A phenylalanine, surrounded by small and mostly helical neighbours, is the most distinctive residue of this site on the CRISPR type III-B/RAMP module-associated protein Cmr5 from Bacillota. The binder is a 65-residue minibinder that meets the site with two helices. All structures here are computed, and each reported change in binding comes from a model's assessment of the predicted interface, not from an experiment.

Target sequence, which may be one domain of the protein: MENKRKIDEYIPKAINSLSKNKKIVINGEIKSGFAGQIATFSVAVSTGSLLSAVAFFSEKKQSAVERQELMNVIYEIITGESASGNDTNNSKAVLLSYVKKKYEQTHSQKGDVGSLLDYGQLQQDILNAAIAVKLAINFFPKEKNKGENGR

Starting binder sequence: SRKKTDDELVEIYGGAAREPAKTVDAALQAREKGESTPEIEAAFQAALARLREVSQELLDYIKNH

At the start, the binder's first helix rests A17 and A21 against that phenylalanine, target F56, while V24 and L28 cover target A39, T40 and V43. Binder D6, D7 and R18 form salt bridges with target K100, K60 and E59, respectively. The second helix runs along target T47, L51, S52 and Y103.

Every edit is made in the binder. Each variant is built on and compared with the reference, the best design up to that point, and its edits are carried forward only if it becomes the new reference.

## Variant 1: V10I and D25E

With V10I and D25E, both in the first helix, the modelled interaction gets weaker. V10 sits against target A55, S58 and E59, and the larger isoleucine exchanges A55 for L96. D25 only grazes the target around Q37 and T40, whereas the longer glutamate forms a hydrogen bond to Q37. That bond is not enough to improve the design, and either edit could be responsible for the loss.

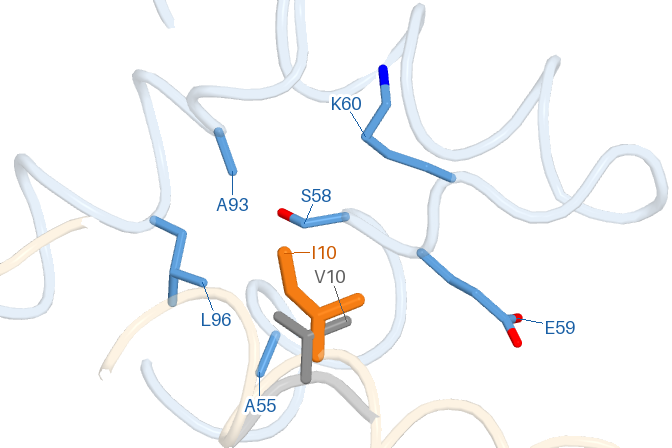
V10I, with the old side chain in gray, the new one in orange and target residues, including A55, S58, E59 and L96, in blue. Each close-up shows one of several predicted models, with close polar atoms joined by dashes; the description keeps to bonds found in a majority of the models.

## Variant 2: A26G and L28M

Pairing A26G with L28M weakens the modelled interaction. Position 26 has no stable contact with the target before or after. At position 28, methionine keeps leucine's contact with target A39 and extends to V43, so the contacts do not account for the decline. Glycine may destabilize the first helix, or the flexible methionine may cost more to hold in place.

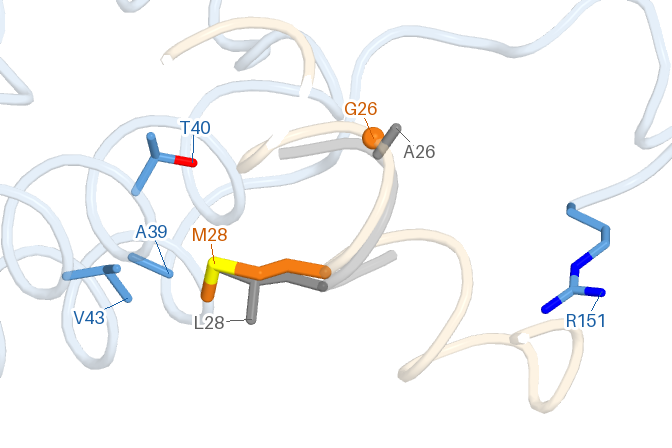
L28M and A26G, shown with target A39, T40, V43 and R151.

## Variant 3: L48Y

L48Y, in the second helix, makes the modelled interaction much weaker. Leucine lies against target T47, and tyrosine touches both T47 and V43. Wider contact evidently need not mean a better fit: the rigid ring and its polar hydroxyl may suit this surface less well than a compact aliphatic side chain.

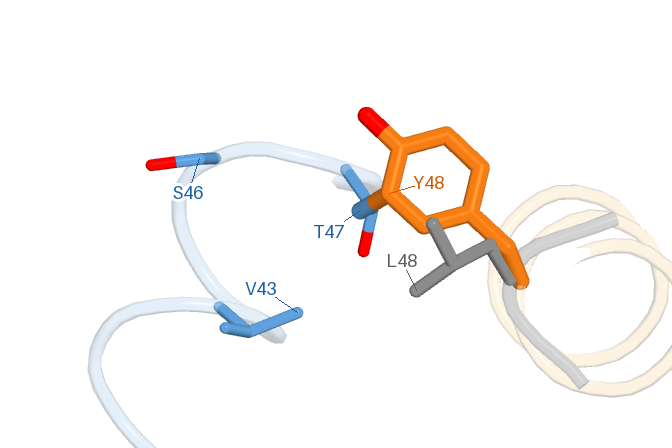
L48Y beside target V43, S46 and T47.

## Variant 4: K3R and A17F

When K3R and A17F are combined, the modelled interaction weakens sharply. In the reference, K3 in the N-terminal loop forms a salt bridge with target E104, and A17 touches target F56. The variant has no reliable predicted placement, so its contacts cannot be read. Arginine preserves the charge, which makes crowding of F56 by the added ring the likelier cause, though the edits are not tested separately.

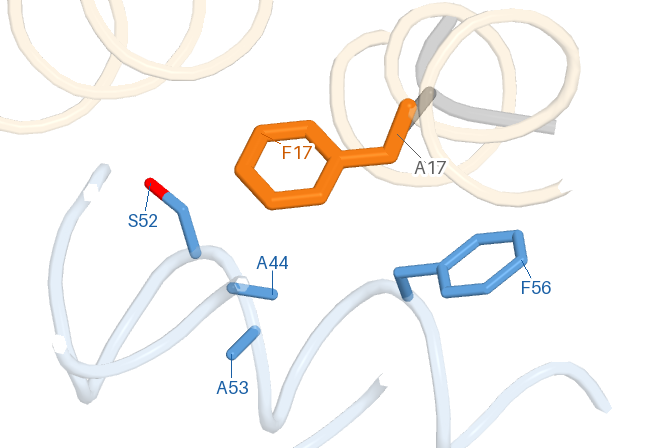
A17F with target A44, S52, A53 and F56.

## Variant 5: V10D

V10D leaves the modelled interaction far weaker. Valine fits against target A55, S58 and E59, but with aspartate the model cannot settle on a bound arrangement. The edit removes a nonpolar surface and brings a negative charge close to E59, so repulsion and the cost of burying a carboxylate probably both contribute.

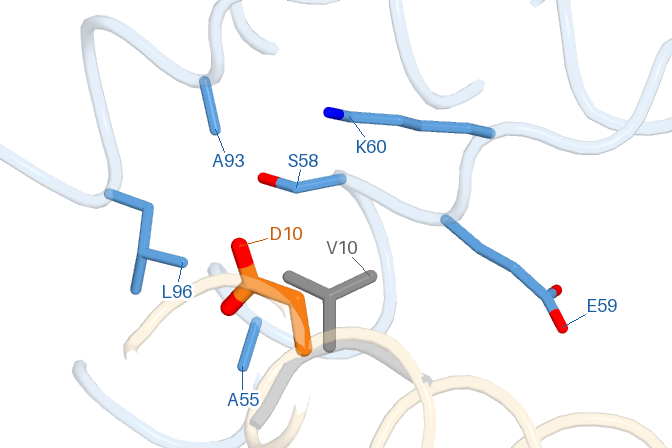
V10D, overlaid on the earlier design's pose, near target A55, S58, E59 and L96.

## Variant 6: K3E and L48E

K3E together with L48E gives a weaker modelled interaction. Reversing the charge at position 3 removes the salt bridge to target E104, although it also ends an unfavorable approach to target K100, which now hydrogen bonds to the backbone of binder K4. E48 still rests on target T47 but offers less nonpolar surface than leucine. Either edit could explain the result.

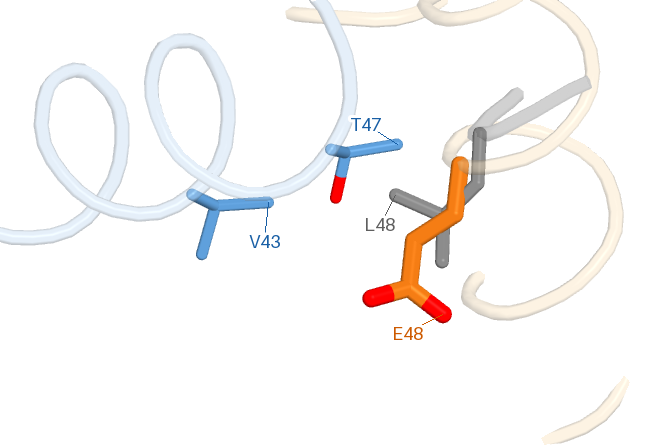
L48E next to target V43 and T47.

## Variant 7: P20A and H65N

With P20A and H65N, the modelled interaction gets stronger, and this variant becomes the reference. Neither position holds a lasting contact with the target before or after, so any effect is probably indirect. Proline interrupts a helix's backbone hydrogen bonding, and alanine may let the first helix adopt a more suitable shape. A contribution from H65N, at the C-terminus, cannot be excluded.

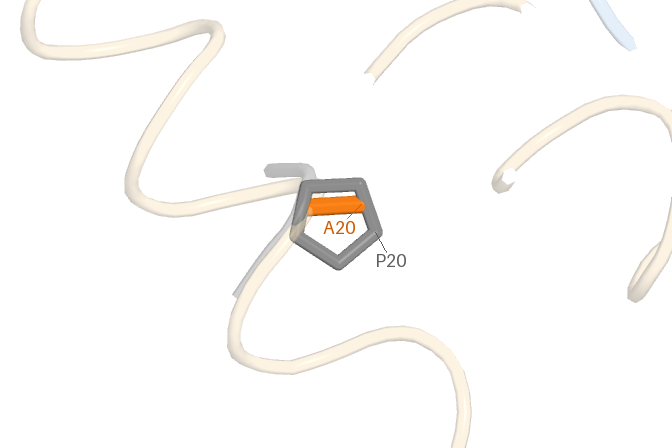
P20A, with no target residue near enough to be drawn.

## Variant 8: A21M

A21M makes the modelled interaction much stronger and is carried into the new reference. In the preceding reference, A21 merely brushes target T40. Methionine reaches target F56, F57 and R67, and its long, flexible, nonpolar side chain appears to fill space beside the aromatic rings that alanine leaves empty. Nearby contacts form as well: binder D25 hydrogen bonds to target T40, binder L28 settles against that threonine, and binder F44 meets target V43.

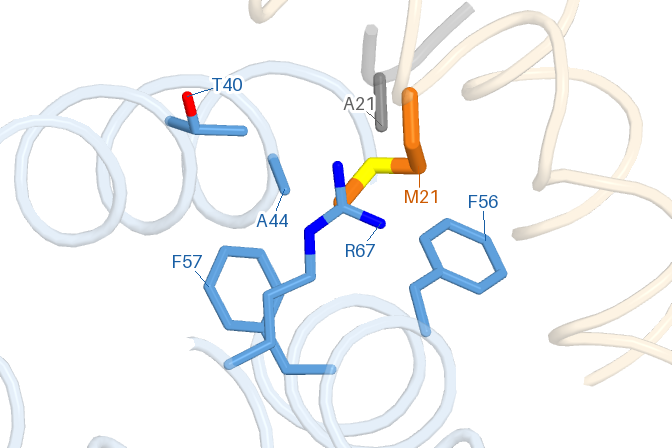
A21M among target T40, A44, F56, F57 and R67.

## Variant 9: G14A

After G14A, in the first helix, the modelled interaction is far weaker. Glycine passes lightly over target A55, F56 and E59, while alanine presses on E59. Binder V10 and Y13 gain contacts with target A55 and F56, respectively, but binder L58 loses target L51. The helix probably lies so close to the target here that even a methyl group shifts the binder's seating.

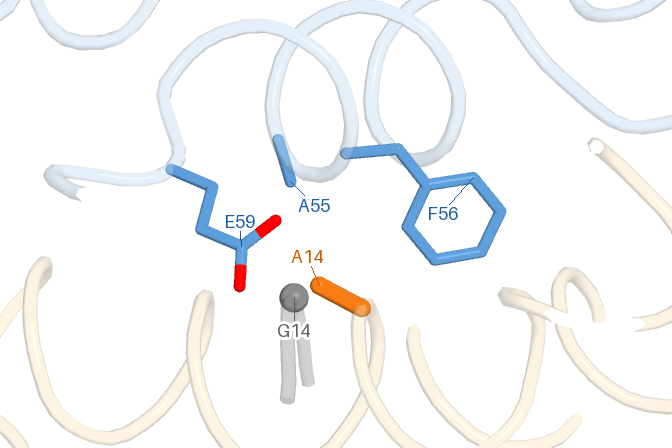
G14A facing target A55, F56 and E59.

## Variant 10: A17V and L58F

The combination of A17V and L58F greatly weakens the modelled interaction. In the reference, A17 touches target F56, and L58 in the second helix lies on target L51 and S52. No dependable pose is found for the variant. Both edits add bulk where contact already exists, and valine is also less suited to a helix than alanine, but the effect cannot be assigned to one position.

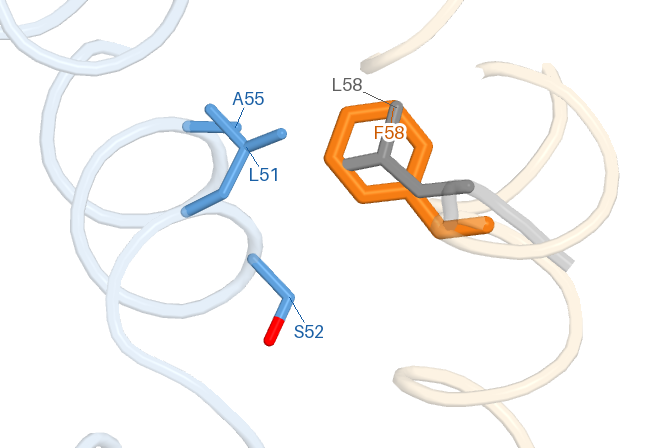
L58F with target L51, S52 and A55.

## Variant 11: M21D and F44V

For M21D with F44V, the modelled interaction is much weaker. M21 normally contacts target F56, F57 and R67, and F44 in the second helix covers target V43; the variant cannot be placed with confidence. Aspartate might in principle pair with R67, but it is short and charged, a poor match for the two rings. Shrinking F44 may remove further packing, so the loss could be shared.

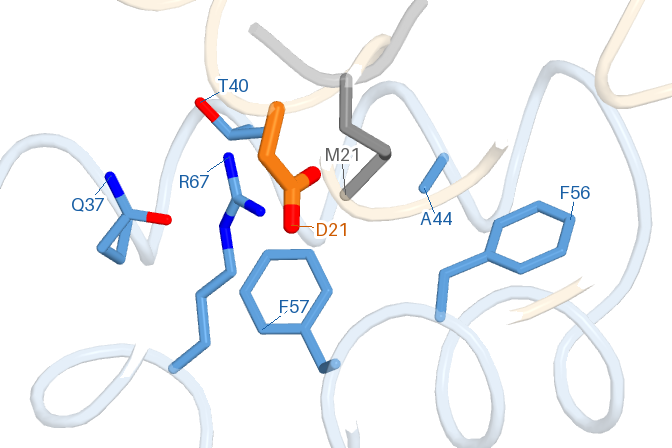
M21D, superimposed on the earlier design's pose, with target T40, F56, F57 and R67 among the residues drawn.

## Variant 12: G14R

G14R produces a large drop in the modelled interaction. Glycine's close approach to target A55, F56 and E59 gives way to a complex whose geometry is uncertain. Although E59 offers arginine a possible salt bridge, the results for alanine and arginine together suggest that there is no room for a side chain here.

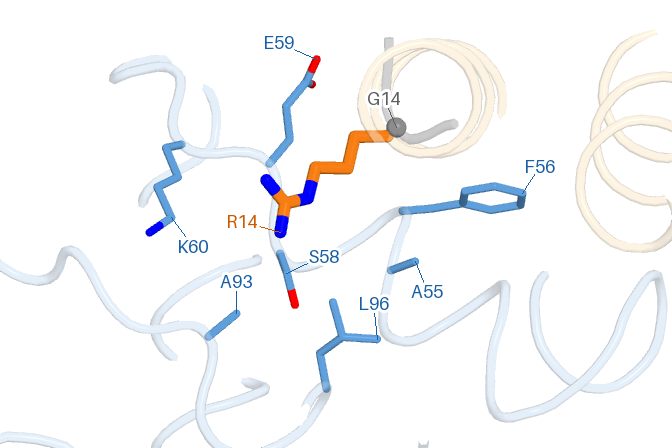
G14R, placed on the earlier design's pose, near target A55, F56, S58 and E59.

## Variant 13: Y13F

The modelled interaction gets weaker with Y13F. Tyrosine and phenylalanine both make only marginal contact with target F56 from the first helix, and elsewhere binder F44 loses its contact with target V43. Removing the hydroxyl makes this peripheral position more hydrophobic without improving its packing, but the local contacts do not explain the decline.

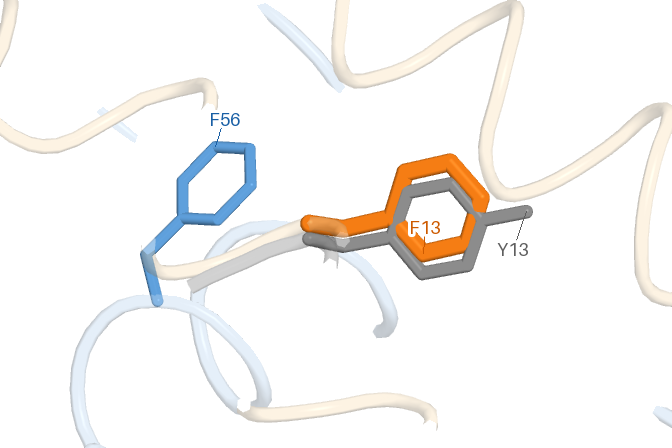
Y13F alongside target F56.

## Variant 14: D6S and M21Y

Introducing D6S and M21Y weakens the modelled interaction severely. In the reference, D6 lies against target L96 and forms a salt bridge with target K100, while M21 fits beside target F56, F57 and R67. The variant yields no trustworthy bound structure. Serine cannot supply the charge, and tyrosine may be too broad and rigid for the space methionine occupies; either could be decisive.

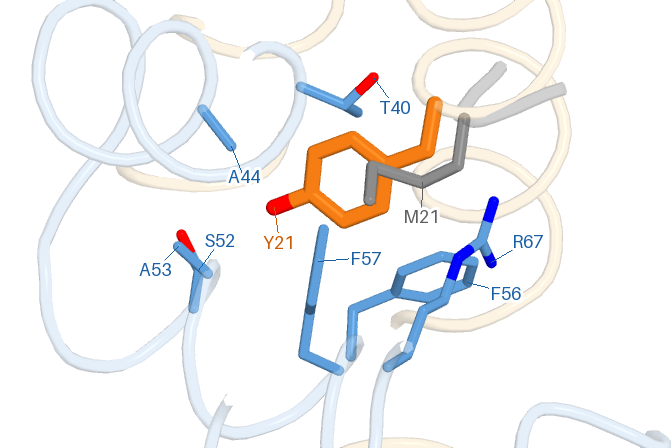
M21Y surrounded by target residues including T40, F56, F57 and R67.

## Variant 15: Y13E

Y13E leaves the modelled interaction essentially unchanged, and the reference stays. Tyrosine's faint contact with target F56 is replaced by an equally faint one between glutamate and target A55. Binder K3 pairs with target E104 while approaching the like charge of K100, and the backbone of binder G15 hydrogen bonds to target E59. Position 13 therefore seems not to need a ring. Since glutamate is tolerated and phenylalanine is not, some polarity may be useful here.

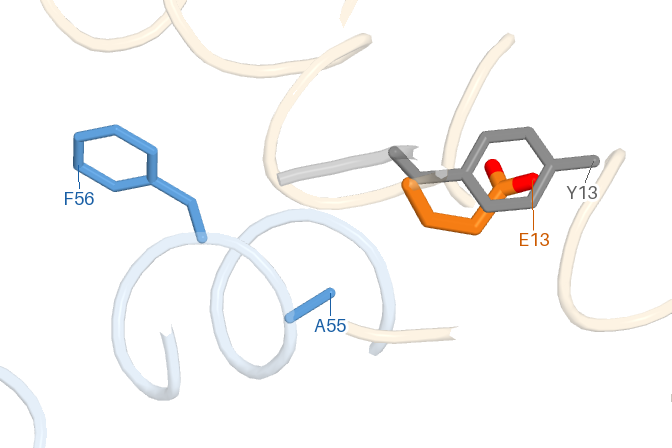
Y13E near target A55 and F56.

## Variant 16: L59W

With L59W, in the second helix, the modelled interaction is about as strong as before, so the edit is not adopted. Leucine contacts target S49, L51 and Y103; tryptophan keeps the latter two and reaches target Y119 in place of S49. Among other adjustments, binder R52 trades packing against target T47 for a hydrogen bond to its backbone. There appears to be room for a large ring, with gains and losses roughly cancelling.

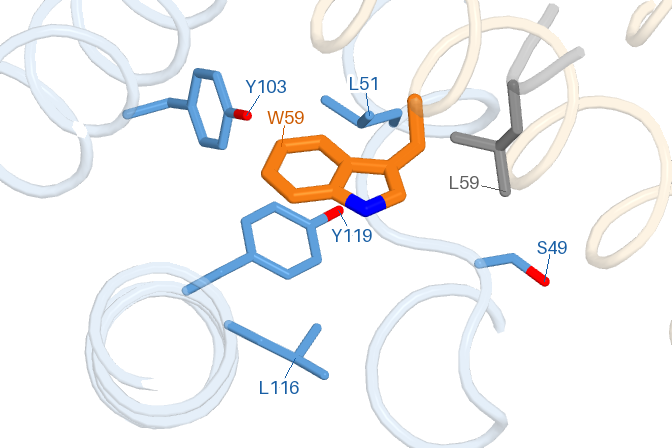
L59W with target S49, L51, Y103, L116 and Y119.

## Variant 17: L58K

L58K makes the modelled interaction far weaker. Leucine sits against target L51 and S52, whereas lysine only skims target L51 and Y103. The neighbouring binder L59 also loses target L51, and new backbone hydrogen bonds elsewhere do not compensate. A charged side chain probably cannot replace the hydrophobic cover that leucine gives this patch.

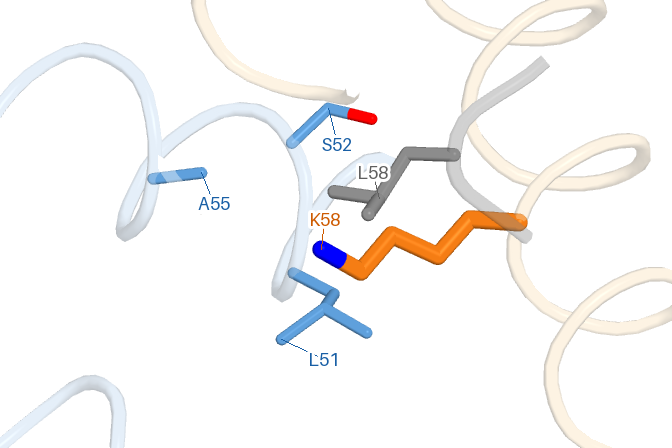
L58K opposite target L51, S52 and A55.

## Variant 18: L28E

Under L28E, the modelled interaction gets weaker. In the current reference, leucine covers target A39, T40 and V43, all of which glutamate only grazes. A new contact between binder K63 and target H107 does not offset this. The patch is rich in methyl groups, and a carboxylate is likely to favor solvent over it.

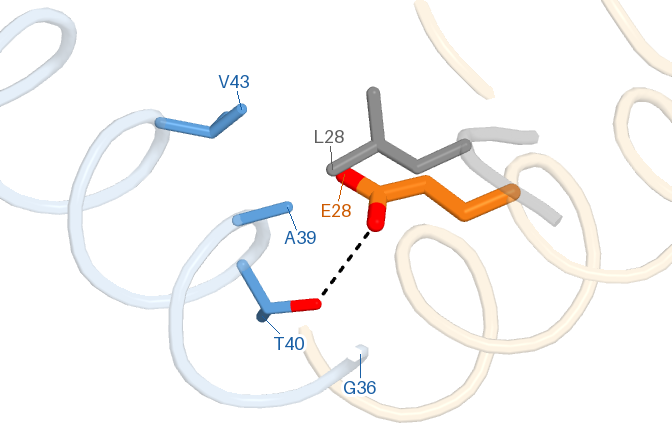
L28E above target G36, A39, T40 and V43.

## The resulting design

The best design overall is variant 8, which carries P20A, A21M and H65N. Its modelled interaction is much stronger than that of the starting binder, and its interface is predicted with confidence.

Final binder sequence: SRKKTDDELVEIYGGAAREAMKTVDAALQAREKGESTPEIEAAFQAALARLREVSQELLDYIKNN

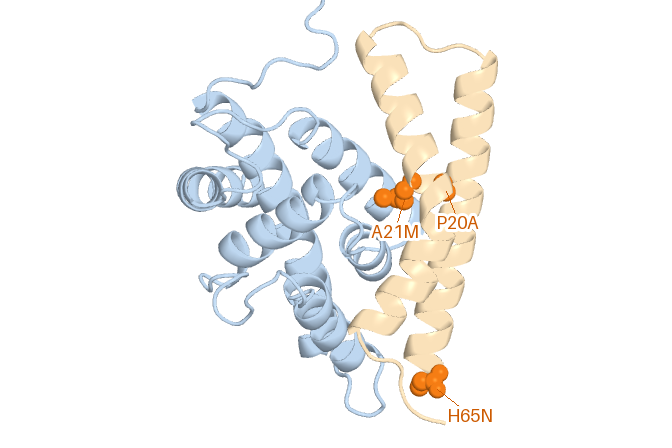
The whole final complex, with the target in pale blue, the binder in pale orange and the side chains that differ from the start as orange spheres.

## What the predictions favor

The predictions favor a flexible, nonpolar side chain at binder position 21, where methionine meets target F56, F57 and R67. Binder A17, L51 and V54 also surround F56. Close by, the preference is for glycine at position 14 and probably a small residue at 17, although larger ones there are tested only alongside other edits. Alanine in place of proline at position 20 may help the first helix present this face.

On either side, the models favor moderately sized aliphatic residues: binder V10 against target S58 and E59, L28 over target A39, T40 and V43, L48 on target T47, and L58 on target L51 and S52. Binder L59 and I62 extend the packing to target Y103. Position 59 accepts tryptophan and position 13 accepts glutamate, neither with a predicted gain.

Polar contacts complete the modelled interface, though none is tested in isolation. Binder D6, D7, R18 and D25 pair with target K100, K60, E59 and R67, respectively. D25 also hydrogen bonds to target Q37 and T40, and binder S55 to target S49 and S52.

The predictions argue against charged replacements at binder positions 10, 28 and 58, a side chain at 14, tyrosine at 48 and phenylalanine at 13. Added bulk is favored where it appears to fill an empty space, and a new contact alone is no assurance of stronger predicted binding.